# Mutating an antibody Fv against a stress-response A/B barrel protein

The target is a stress-response A/B barrel domain-containing protein from a Flavobacteriaceae bacterium.

Target sequence, whose residues carry no prefix: MSEQKIRLKWDFRGPEAKQTAKHFLTHLIEFLHKENLSRYNKESFQGIEQASTNFYSVFLIIESKELTFFKEHLKPHRAFYEES

Starting Fv, numbered sequentially along the heavy (H:) and light (L:) chains: VH: EVQLQQSGADLVKPGASVKLSCTASGFTITDKYTHWVKQRPEQGLEWIGRINPANGETKYDPKFQGKATITTDTSSNTAYLQLSSLTSEDTAVYYCASSTRDIFTPIEYWGQGTSVTVSS VL: DIQMTQSPASLSASVGETVTITCRASGNINNLIAWYQQKQGKSPQLLVYSANSLADGVPSRFSGSGSGTQYSLKINSLQPEDFGSYYCQHSFGSLWTFGGGTKLEIK

The predicted pose of the binder on its target:
Amino acid sequence: MSEQKIRLKWDFRGPEAKQTAKHFLTHLIEFLHKENLSRYNKESFQGIEQASTNFYSVFLIIESKELTFFKEHLKPHRAFYEES
Amino acid sequence: EVQLQQSGADLVKPGASVKLSCTASGFTITDKYTHWVKQRPEQGLEWIGRINPANGETKYDPKFQGKATITTDTSSNTAYLQLSSLTSEDTAVYYCASSTRDIFTPIEYWGQGTSVTVSS
Amino acid sequence: DIQMTQSPASLSASVGETVTITCRASGNINNLIAWYQQKQGKSPQLLVYSANSLADGVPSRFSGSGSGTQYSLKINSLQPEDFGSYYCQHSFGSLWTFGGGTKLEIK
């Protein structure tokens, strides 16, 4: 049975969206270290996406068992199952 | 006003097939998952499966593999459930339902249900 | 596949009482559980999602709780309109499963 992956997203809008997304990603990396979850600190599992001008998202791909933990502590704005 | 309008009741013979429809109004089906749910008389709810109409991908409960086929026609904003090789165990009310693809959001809307009766 | 065991299967209670319906999952479902009410001859309606979030328009006498594998729906101060069937449903992973249901009847 394969472990279901989930893509978490945090959305940032406005003229400072890119800079805010960068700051959040730095915070996310530090958080993962503090919580002994550094296995998620890889470029294949996290990054920044631009949806449009002045709209950026930070994403993190997690194992589904961690969803409650991340929901409670980092409050992602959206979440999607990774589909094959 | 969002609605899921389902096709009317069907009385069918064992061994036949039936195709049920579910037409959405107030939203475009490619924006959401469409689910199908079975309810036998005086029994509980059983999830059959879902389709993502944007790309045609389906997921089925293993109990319905080979029994149920979920399809869509995006030009008519309609989802379909086809049931094959009907037996008395297929006598039930069938609901369509919609959810967003954001996993934090639940099933938002339910159709009114379609009764299928398989009689010998 | 994660199975949902819902209890009790039926329950009799009086107006004004508080009742609790329980669902146990065979594995961790990470709070991805919803509760539905179904009145006789009607479609199900959402009450609670994500374990403890109340759907819009649902009276505050309904509440959900739990984590991991154990979840509950609580109905405080039952009203006449609360009698009917209740279902839990997990949405963890690609396969969704309903609990067996609870028929709540007036005593």
């Amino acid at each position: 049975m394969s472990e279901q992956k989930i893509r978490l997203k945090w959305d940032f809008r406005g003229p400072e969206a890119k800079q805010t997304a960068k700051h959040f990603l730095t915070h996310l990396i530090e958080f993962l270290h503090k919580e002994n979850l550094s296995r998620y600190n890889k470029e294949s599992f996290q990054g920044i996406e631009q949806a449009s001008t002045n709209f950026y998202s930070v994403f993190l791909i997690i194992e589904s068992k961690e969803l409650t933990f991340f929901k409670e502590h980092l409050k992602p704005h959206r979440a999607f199952y990774e589909e094959s | 006003e969002v609605q899921l309008q389902q096709s009317g009741a069907d009385l069918v013979k064992p061994g036949a097939s039936v195709k049920l429809s579910c037409t959405a109004s107030g939203f475009t089906i490619t924006d959401k998952y469409t689910h199908w749910v079975k309810q036998r008389p005086e029994q509980g709810l059983e999830w059959i499966g879902r389709i993502n109409p944007a790309n045609g991908e389906t997921k089925y409960d293993p109990k319905f593999q080979g029994k149920a086929t979920i399809t869509t026609d995006t030009s008519s904003n309609t989802a379909y459930l086809q049931l094959s090789s009907l037996t008395s165990e297929d006598t039930a009310v069938y609901y369509c339902a919609s959810s967003t693809r954001d996993i934090f959001t639940p099933i938002e809307y339910w159709g009114q249900g379609t009764s299928v009766t398989v009689s010998s | 596949d994660i199975q949902m065991t819902q209890s009790p299967a039926s329950l009799s209670a009086s107006v004004g009482e508080t009742v609790t319906i329980t669902c146990r999952a065979s594995g961790n479902i990470n709070n991805l559980i919803a509760w539905y009410q179904q009145k006789q001859g009607k479609s199900p309606q959402l009450l609670v999602y994500s374990a403890n979030s109340l759907a819009d328009g649902v009276p505050s006498r309904f509440s959900g709780s739990g984590s991991g594998t154990q979840y509950s729906l609580k109905i405080n101060s039952l009203q006449p309109e609360d009698f009917g069937s209740y279902y839990c449903q997990h949405s963890f992973g690609s396969l969704w499963t309903f609990g067996g249901g609870t028929k709540l009847e007036i005593k």

All structures and binding outcomes here are computed, and none has been checked by experiment.

## H: asparagine 52 to isoleucine

Owing to the mutation of H: asparagine 52 to isoleucine, the complex is predicted to strengthen. Both side chains only graze Glu83 from CDR-H2, so the contacts do not explain the gain. This mutant replaces the starting design as the reference, the design that each new mutant is built on and compared with.

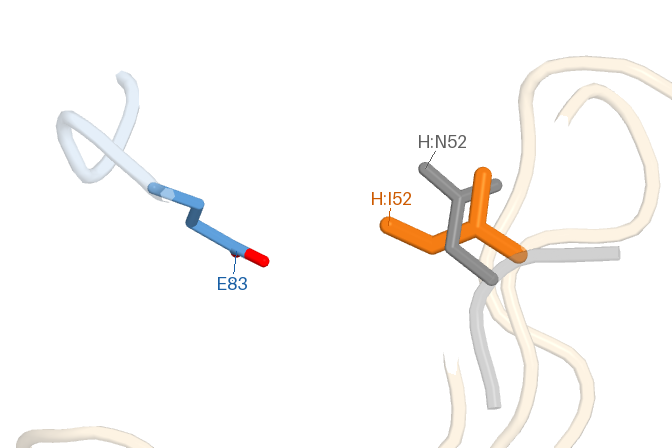
H: asparagine 52 to isoleucine beside Glu83, with the old side chain gray, the new one orange and target residues blue. The close-ups each come from a single predicted structure, whose polar contacts are dashed; the text counts only contacts that most of the models share.

## L: leucine 32 to tryptophan

With L: leucine 32 changed to tryptophan, the Fv is expected to bind less readily. The CDR-L1 leucine rests against Leu67, and tryptophan also reaches Ile6 and Ser64. In CDR-L3, L:Phe92 gains Gln4 and L:Ser94 gains Tyr81, but L:Ser91 loses its backbone hydrogen bond to Tyr81. The large ring may displace that loop, so leucine stays.

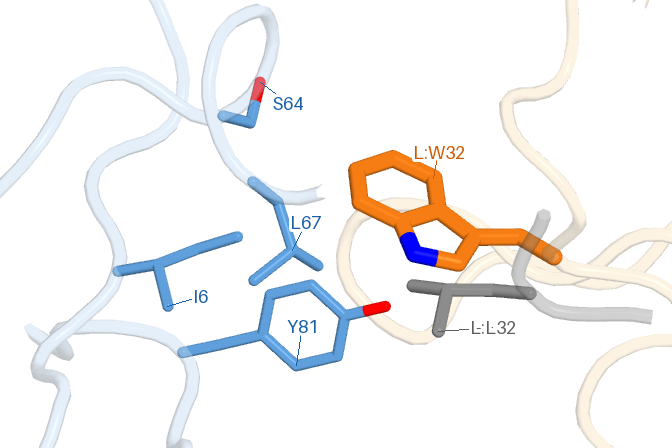
L: leucine 32 to tryptophan, with Ile6, Ser64, Leu67 and Tyr81.

## H: arginine 101 to tyrosine

As long as it carries H: arginine 101 to tyrosine, the binder is predicted to underperform the reference. Either side chain lies against Phe80 from CDR-H3, but neighbouring H:Asp102 loses its own contact with that ring. A new hydrogen bond from L:Asn30 to the Ser64 backbone apparently does not compensate. Arginine is kept.

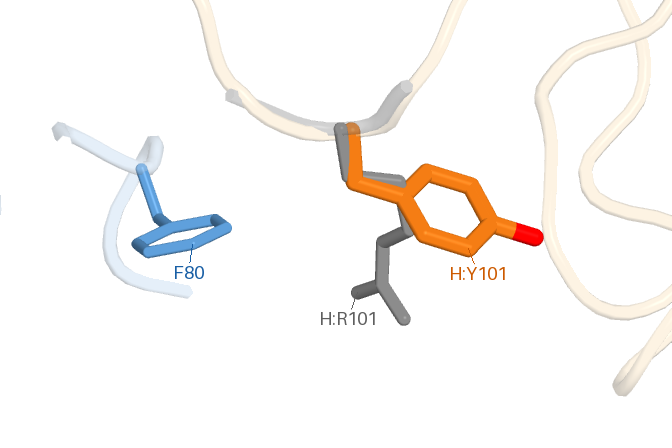
H: arginine 101 to tyrosine, next to Phe80.

## H: isoleucine 103 to threonine

The computed verdict on H: isoleucine 103 to threonine is sharply reduced binding. This CDR-H3 isoleucine nestles among Ile6, Ala79, Phe80 and Tyr81, and its backbone hydrogen bonds to that of Ala79. The mutant cannot be placed reliably on the target and is dropped. Threonine is also branched, but probably too small and polar for this hydrophobic patch.

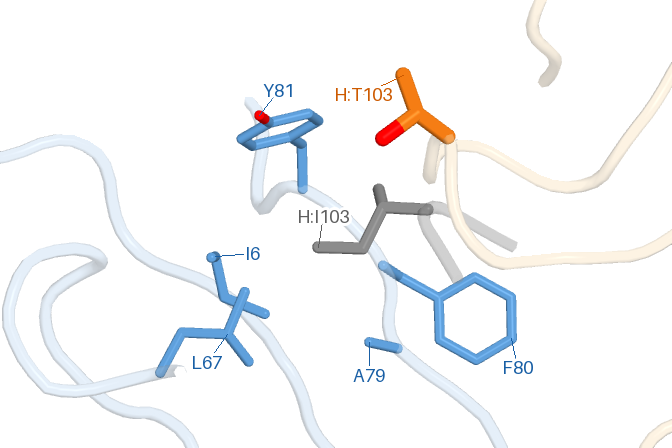
H: isoleucine 103 to threonine, with Ile6, Leu67, Ala79, Phe80 and Tyr81.

## L: glycine 93 to arginine

The model suggests that L: glycine 93 to arginine leaves affinity much higher than before. Glycine offers only a backbone hydrogen bond to Tyr81. That bond is not seen in this mutant, but arginine extends from CDR-L3 to lie against Gln4, near the target's N-terminus. Its long side chain plausibly covers surface that glycine cannot reach. The mutant becomes the reference.

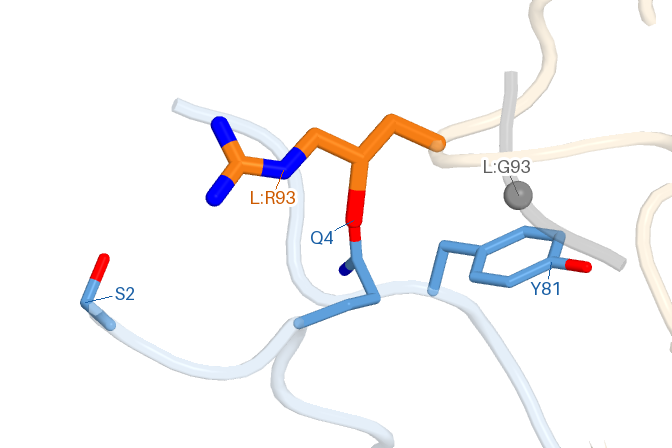
L: glycine 93 to arginine, with Ser2, Gln4 and Tyr81.

## H: tyrosine 33 to tryptophan

Changing H: tyrosine 33 to tryptophan greatly weakens the modelled complex. The CDR-H1 tyrosine hydrogen bonds to Glu83, whereas the mutant has no dependable binding position. Tryptophan can donate a hydrogen bond too, but from a different point on a bulkier ring, which may not suit the carboxylate. Tyrosine remains.

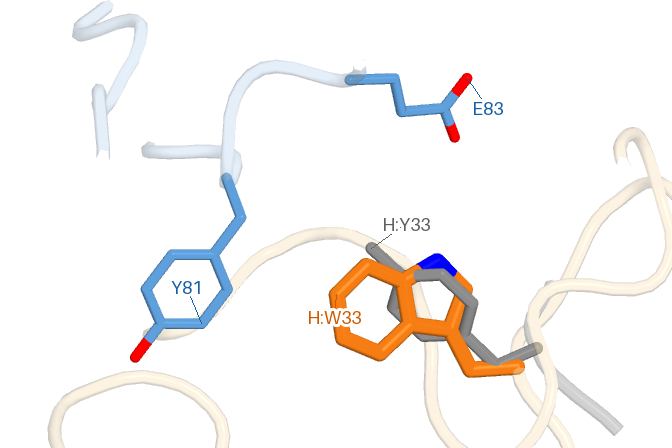
H: tyrosine 33 to tryptophan, near Tyr81 and Glu83.

## L: leucine 32 to tyrosine

Given L: leucine 32 to tyrosine, the Fv is predicted to bind far less readily. Leucine only brushes Leu67 and Tyr81 in the current reference, yet replacing it leaves the docking uncertain. Taken with the tryptophan mutant, this suggests too little room for a large aromatic ring. Leucine is retained.

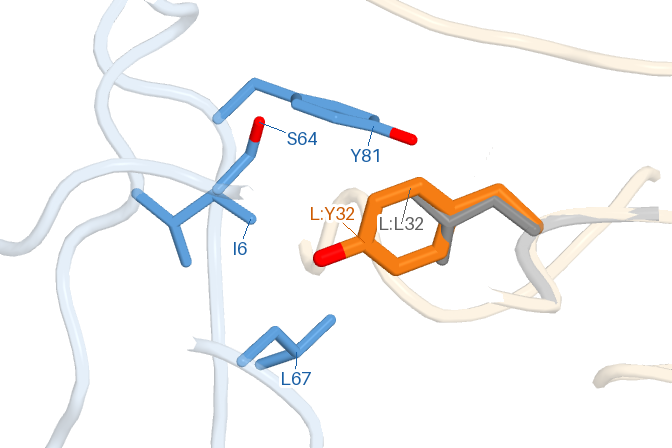
L: leucine 32 to tyrosine, overlaid on the earlier design's pose, with Ile6, Ser64, Leu67 and Tyr81.

## H: aspartate 102 to leucine

As long as H: aspartate 102 to leucine is included, the binder is expected to fall far short of the reference. Aspartate sits against Arg78 and Phe80 and hydrogen bonds to the Ala79 backbone. Leucine is similar in shape but has no polar group for that bond, which may be why no credible complex emerges. The mutation is discarded.

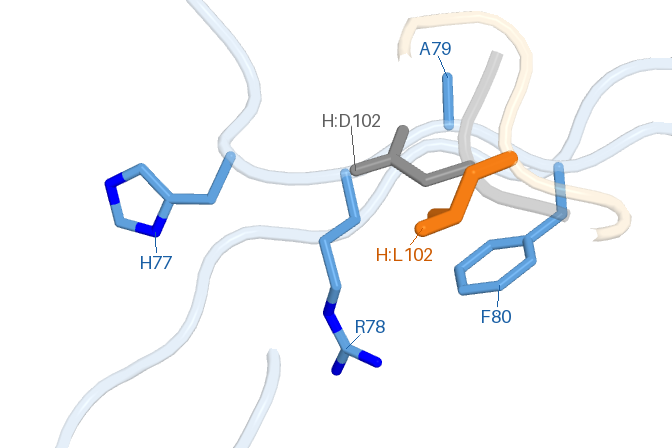
H: aspartate 102 to leucine, with His77, Arg78, Ala79 and Phe80.

## H: phenylalanine 104 to tyrosine

For H: phenylalanine 104 to tyrosine, the predicted verdict is greatly reduced binding. Both rings reach from CDR-H3 to Leu67, Lys71, Pro76, Arg78 and Ala79, between a helix and a strand. H:Ile103 gains Leu67, while H:Arg50 loses its salt bridge to Glu83. The added hydroxyl may be costly to bury, though the local contacts reveal no problem. Phenylalanine stays.

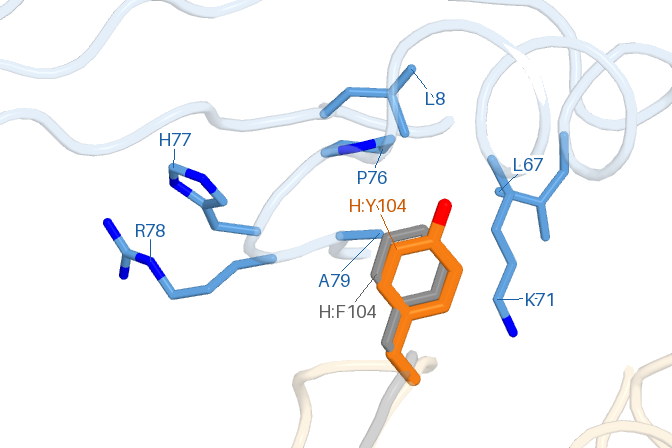
H: phenylalanine 104 to tyrosine, with Leu8, Leu67, Lys71, Pro76, Arg78 and Ala79.

## H: arginine 101 to glycine

The model suggests that H: arginine 101 to glycine leaves affinity far lower. Arginine's contact with Phe80 dwindles to a light touch on Ala79 and Phe80, and H:Tyr33 loses its bond to Glu83. Since tyrosine also disturbs a contact nearby, arginine may help position its neighbours. It is kept.

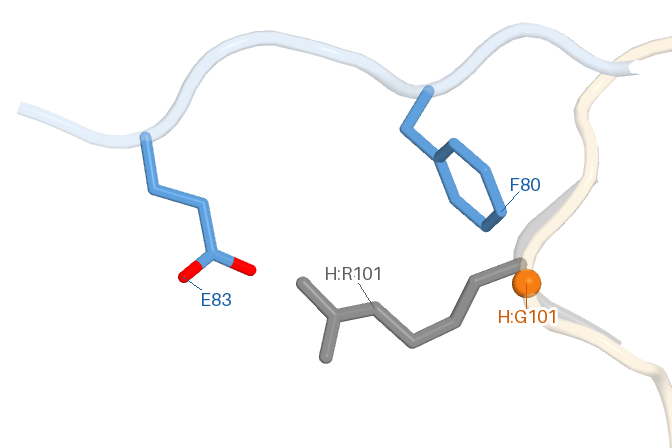
H: arginine 101 to glycine, with Phe80 and Glu83.

## H: aspartate 102 to tryptophan

Owing to H: aspartate 102 to tryptophan, the computed complex becomes much weaker. Aspartate's contacts with Arg78, Ala79 and Phe80 give way to an unresolved binding mode. An indole could in principle stack on Arg78, but it cannot accept a hydrogen bond as a carboxylate does. The reference is unchanged.

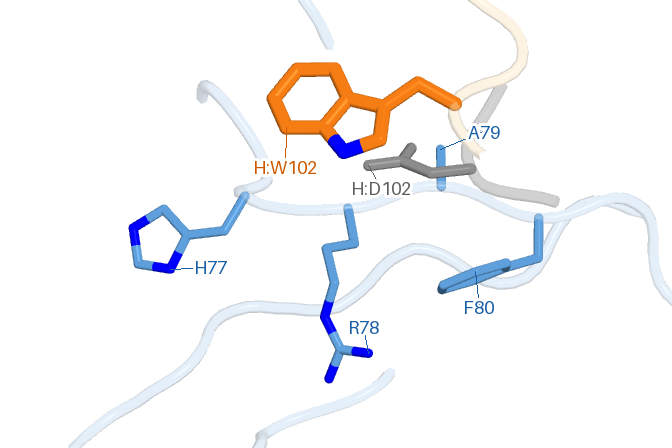
H: aspartate 102 to tryptophan, alongside the target from His77 to Phe80.

## H: aspartate 102 to tyrosine

Bearing H: aspartate 102 to tyrosine, the Fv is expected to bind much less readily. Again the model finds no trustworthy placement. Tyrosine can hydrogen bond, but its hydroxyl lies much farther out. All three replacements suggest a need for a short, polar group by the Ala79 backbone, perhaps with a negative charge to complement Arg78. Aspartate stays.

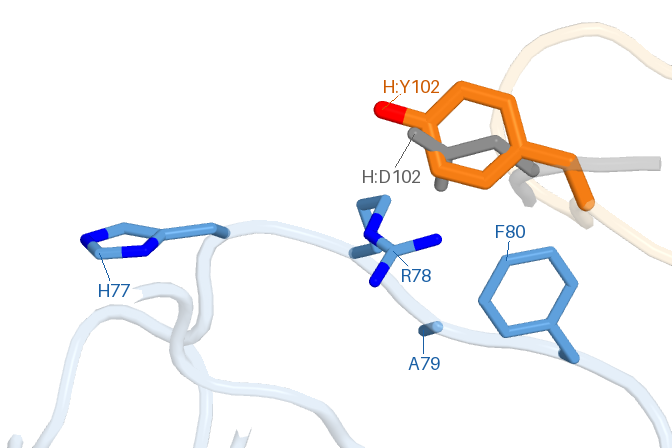
H: aspartate 102 to tyrosine, facing His77, Arg78, Ala79 and Phe80.

## H: lysine 59 to tyrosine

With H: lysine 59 to tyrosine in place, the binder is predicted to trail the reference badly. The CDR-H2 lysine forms a salt bridge with Glu83, while tyrosine makes no lasting contact, and the bridge from H:Arg50 disappears too. L:Asn30 gains contact with Leu67 and a hydrogen bond to Thr68, but the lost charge pairing seems to matter more. Lysine is retained.

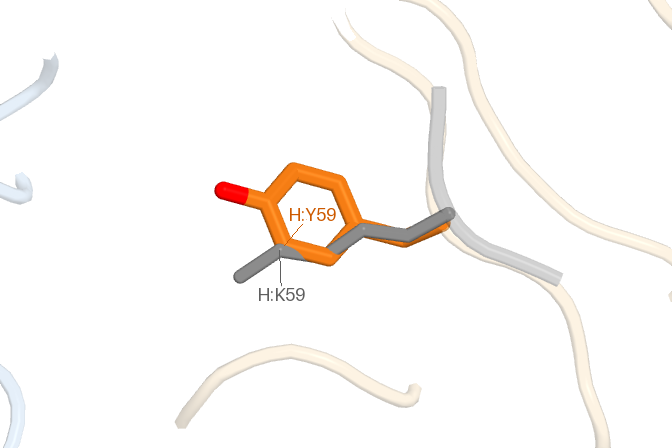
H: lysine 59 to tyrosine, with the old binder overlaid on the new pose and no target residue near enough to draw.

## H: phenylalanine 104 to proline

The modelled verdict on H: phenylalanine 104 to proline is a steep loss of binding. Proline keeps none of the ring's contacts, and the Fv shifts on the target. H:Glu57 now hydrogen bonds to Ser84, and H:Arg101 trades Phe80 for a salt bridge with Glu83, which loses H:Tyr33 and H:Arg50. Phenylalanine probably anchors the pose, and it remains.

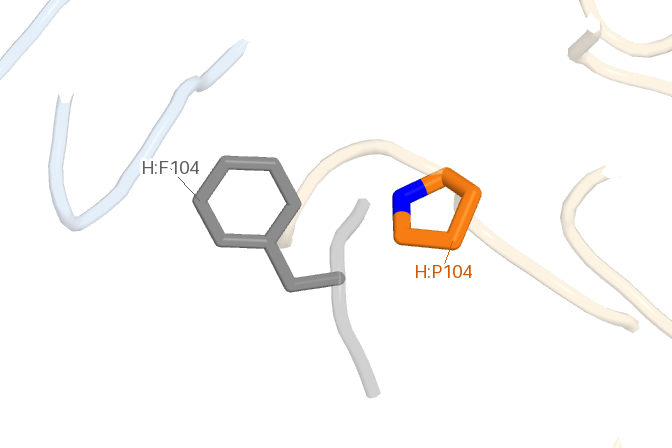
H: phenylalanine 104 to proline, with the old binder superposed on the new pose and no target residue within drawing range.

## H: isoleucine 103 to phenylalanine

The model suggests that H: isoleucine 103 to phenylalanine lowers affinity greatly. The ring keeps isoleucine's contacts and adds Leu67, and L:Asn30 bonds to Thr68. However, the Glu83 salt bridge passes from H:Arg50 to H:Arg101, hinting that the extra bulk rearranges the interface. Together with threonine, this implies that size matters as well as hydrophobicity. Isoleucine stays.

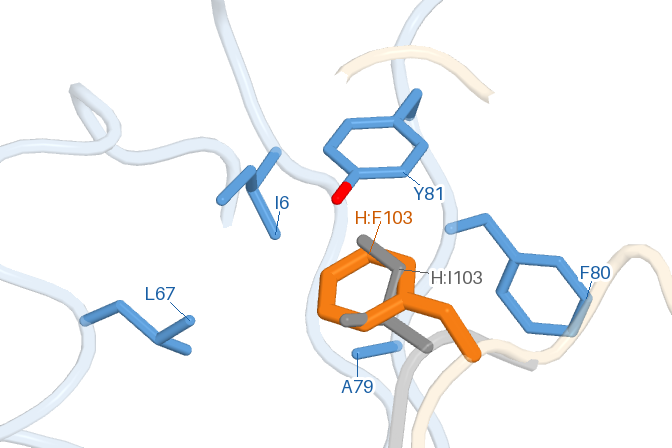
H: isoleucine 103 to phenylalanine, among Ile6, Leu67, Ala79, Phe80 and Tyr81.

## L: serine 94 to aspartate

Through L: serine 94 to aspartate, the complex is predicted to weaken severely. The CDR-L3 serine hydrogen bonds to Glu83, whereas aspartate rests against Tyr81. Glu83 also loses H:Tyr33 and H:Arg50, and H:Ile103 loses Phe80. Repulsion between the two carboxylates is a likely cause. Serine is kept.

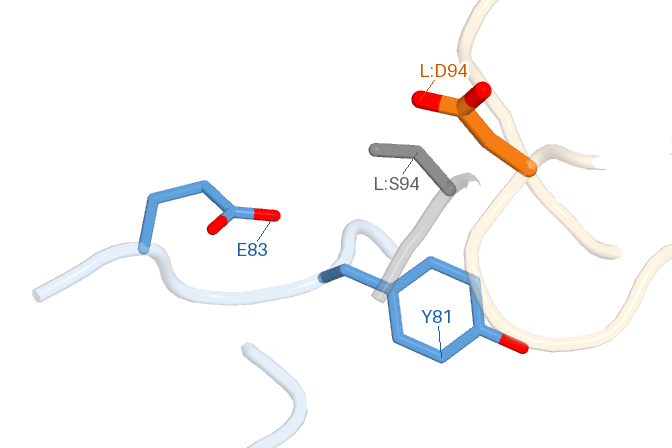
L: serine 94 to aspartate, with Tyr81 and Glu83.

## L: asparagine 30 to glutamine

Carrying L: asparagine 30 to glutamine, the Fv is expected to bind more readily. The CDR-L1 asparagine only skims Glu3, Ser64, Lys65 and Thr68. Glutamine settles against Lys65, Leu67 and Thr68, hydrogen bonding to their backbones and to the Thr68 side chain. L:Asn31 gains Thr68, while H:Arg101 loses Phe80. An extra methylene probably brings the amide within reach of the start of the helix, where backbone groups often lack partners. This mutant becomes the reference.

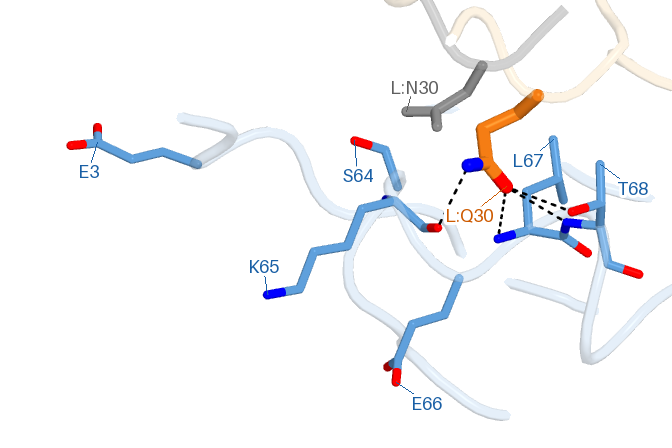
L: asparagine 30 to glutamine, with Glu3 and the stretch from Ser64 to Thr68.

## H: proline 106 to glycine

As long as H: proline 106 to glycine is included, predicted binding tracks the reference closely. Neither residue makes a persistent target contact from this part of CDR-H3. H:Arg101 regains Phe80 and L:Ser94 loses Tyr81, with no clear net effect. Proline is left in place.

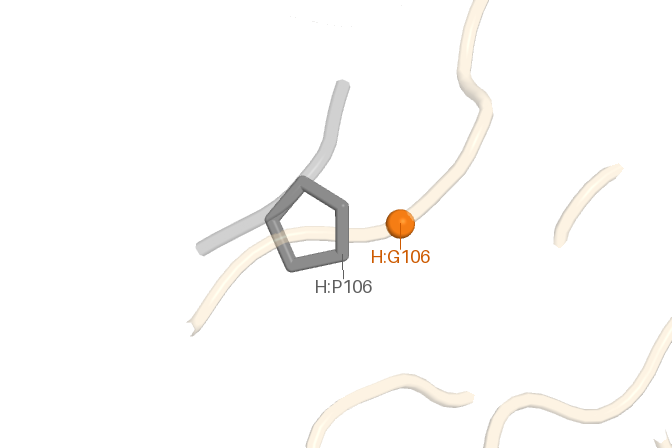
H: proline 106 to glycine, with no target residue close enough to show.

## What this target wants from a binder

The best design combines H: asparagine 52 to isoleucine, L: glycine 93 to arginine and L: asparagine 30 to glutamine. It is predicted to bind far better than the starting Fv, and its interface is modelled with confidence.

Final sequence: VH: EVQLQQSGADLVKPGASVKLSCTASGFTITDKYTHWVKQRPEQGLEWIGRIIPANGETKYDPKFQGKATITTDTSSNTAYLQLSSLTSEDTAVYYCASSTRDIFTPIEYWGQGTSVTVSS VL: DIQMTQSPASLSASVGETVTITCRASGNIQNLIAWYQQKQGKSPQLLVYSANSLADGVPSRFSGSGSGTQYSLKINSLQPEDFGSYYCQHSFRSLWTFGGGTKLEIK

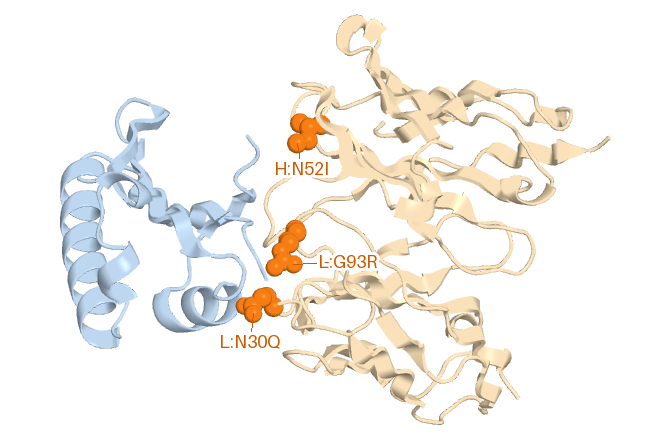
The whole final complex, with the target pale blue, the binder pale orange and the side chains that differ from the start as orange spheres.

The predictions favor a closely fitted CDR-H3 along the target strand from Arg78 to Tyr81. That means a short, acidic H:Asp102 bonding to the Ala79 backbone, a medium-sized aliphatic H:Ile103 in the hydrophobic patch, and the nonpolar ring of H:Phe104 between helix and strand. Arginine is also preferred at H:101, although its contact with Phe80 comes and goes.

Around Glu83, they favor hydrogen bond donors and positive charge. H:Tyr33 and H:Arg50 hold it in the final model, with H:Ile52 alongside, and H:Lys59 and L:Ser94, which bond to it in earlier models, are worth keeping.

The light chain is where longer polar side chains pay off in the models. L:Gln30 engages the start of the helix, and L:Arg93 reaches Gln4 while, in the final model, its backbone bonds to Tyr81.

The predictions argue against large aromatics at L:32, H:102 and H:103, tryptophan at H:33, a hydroxyl or proline at H:104, a small polar residue at H:103, and added negative charge beside Glu83. Extra contacts alone are a poor guide, since several mutants gain them while losing established polar bonds and are predicted to bind worse.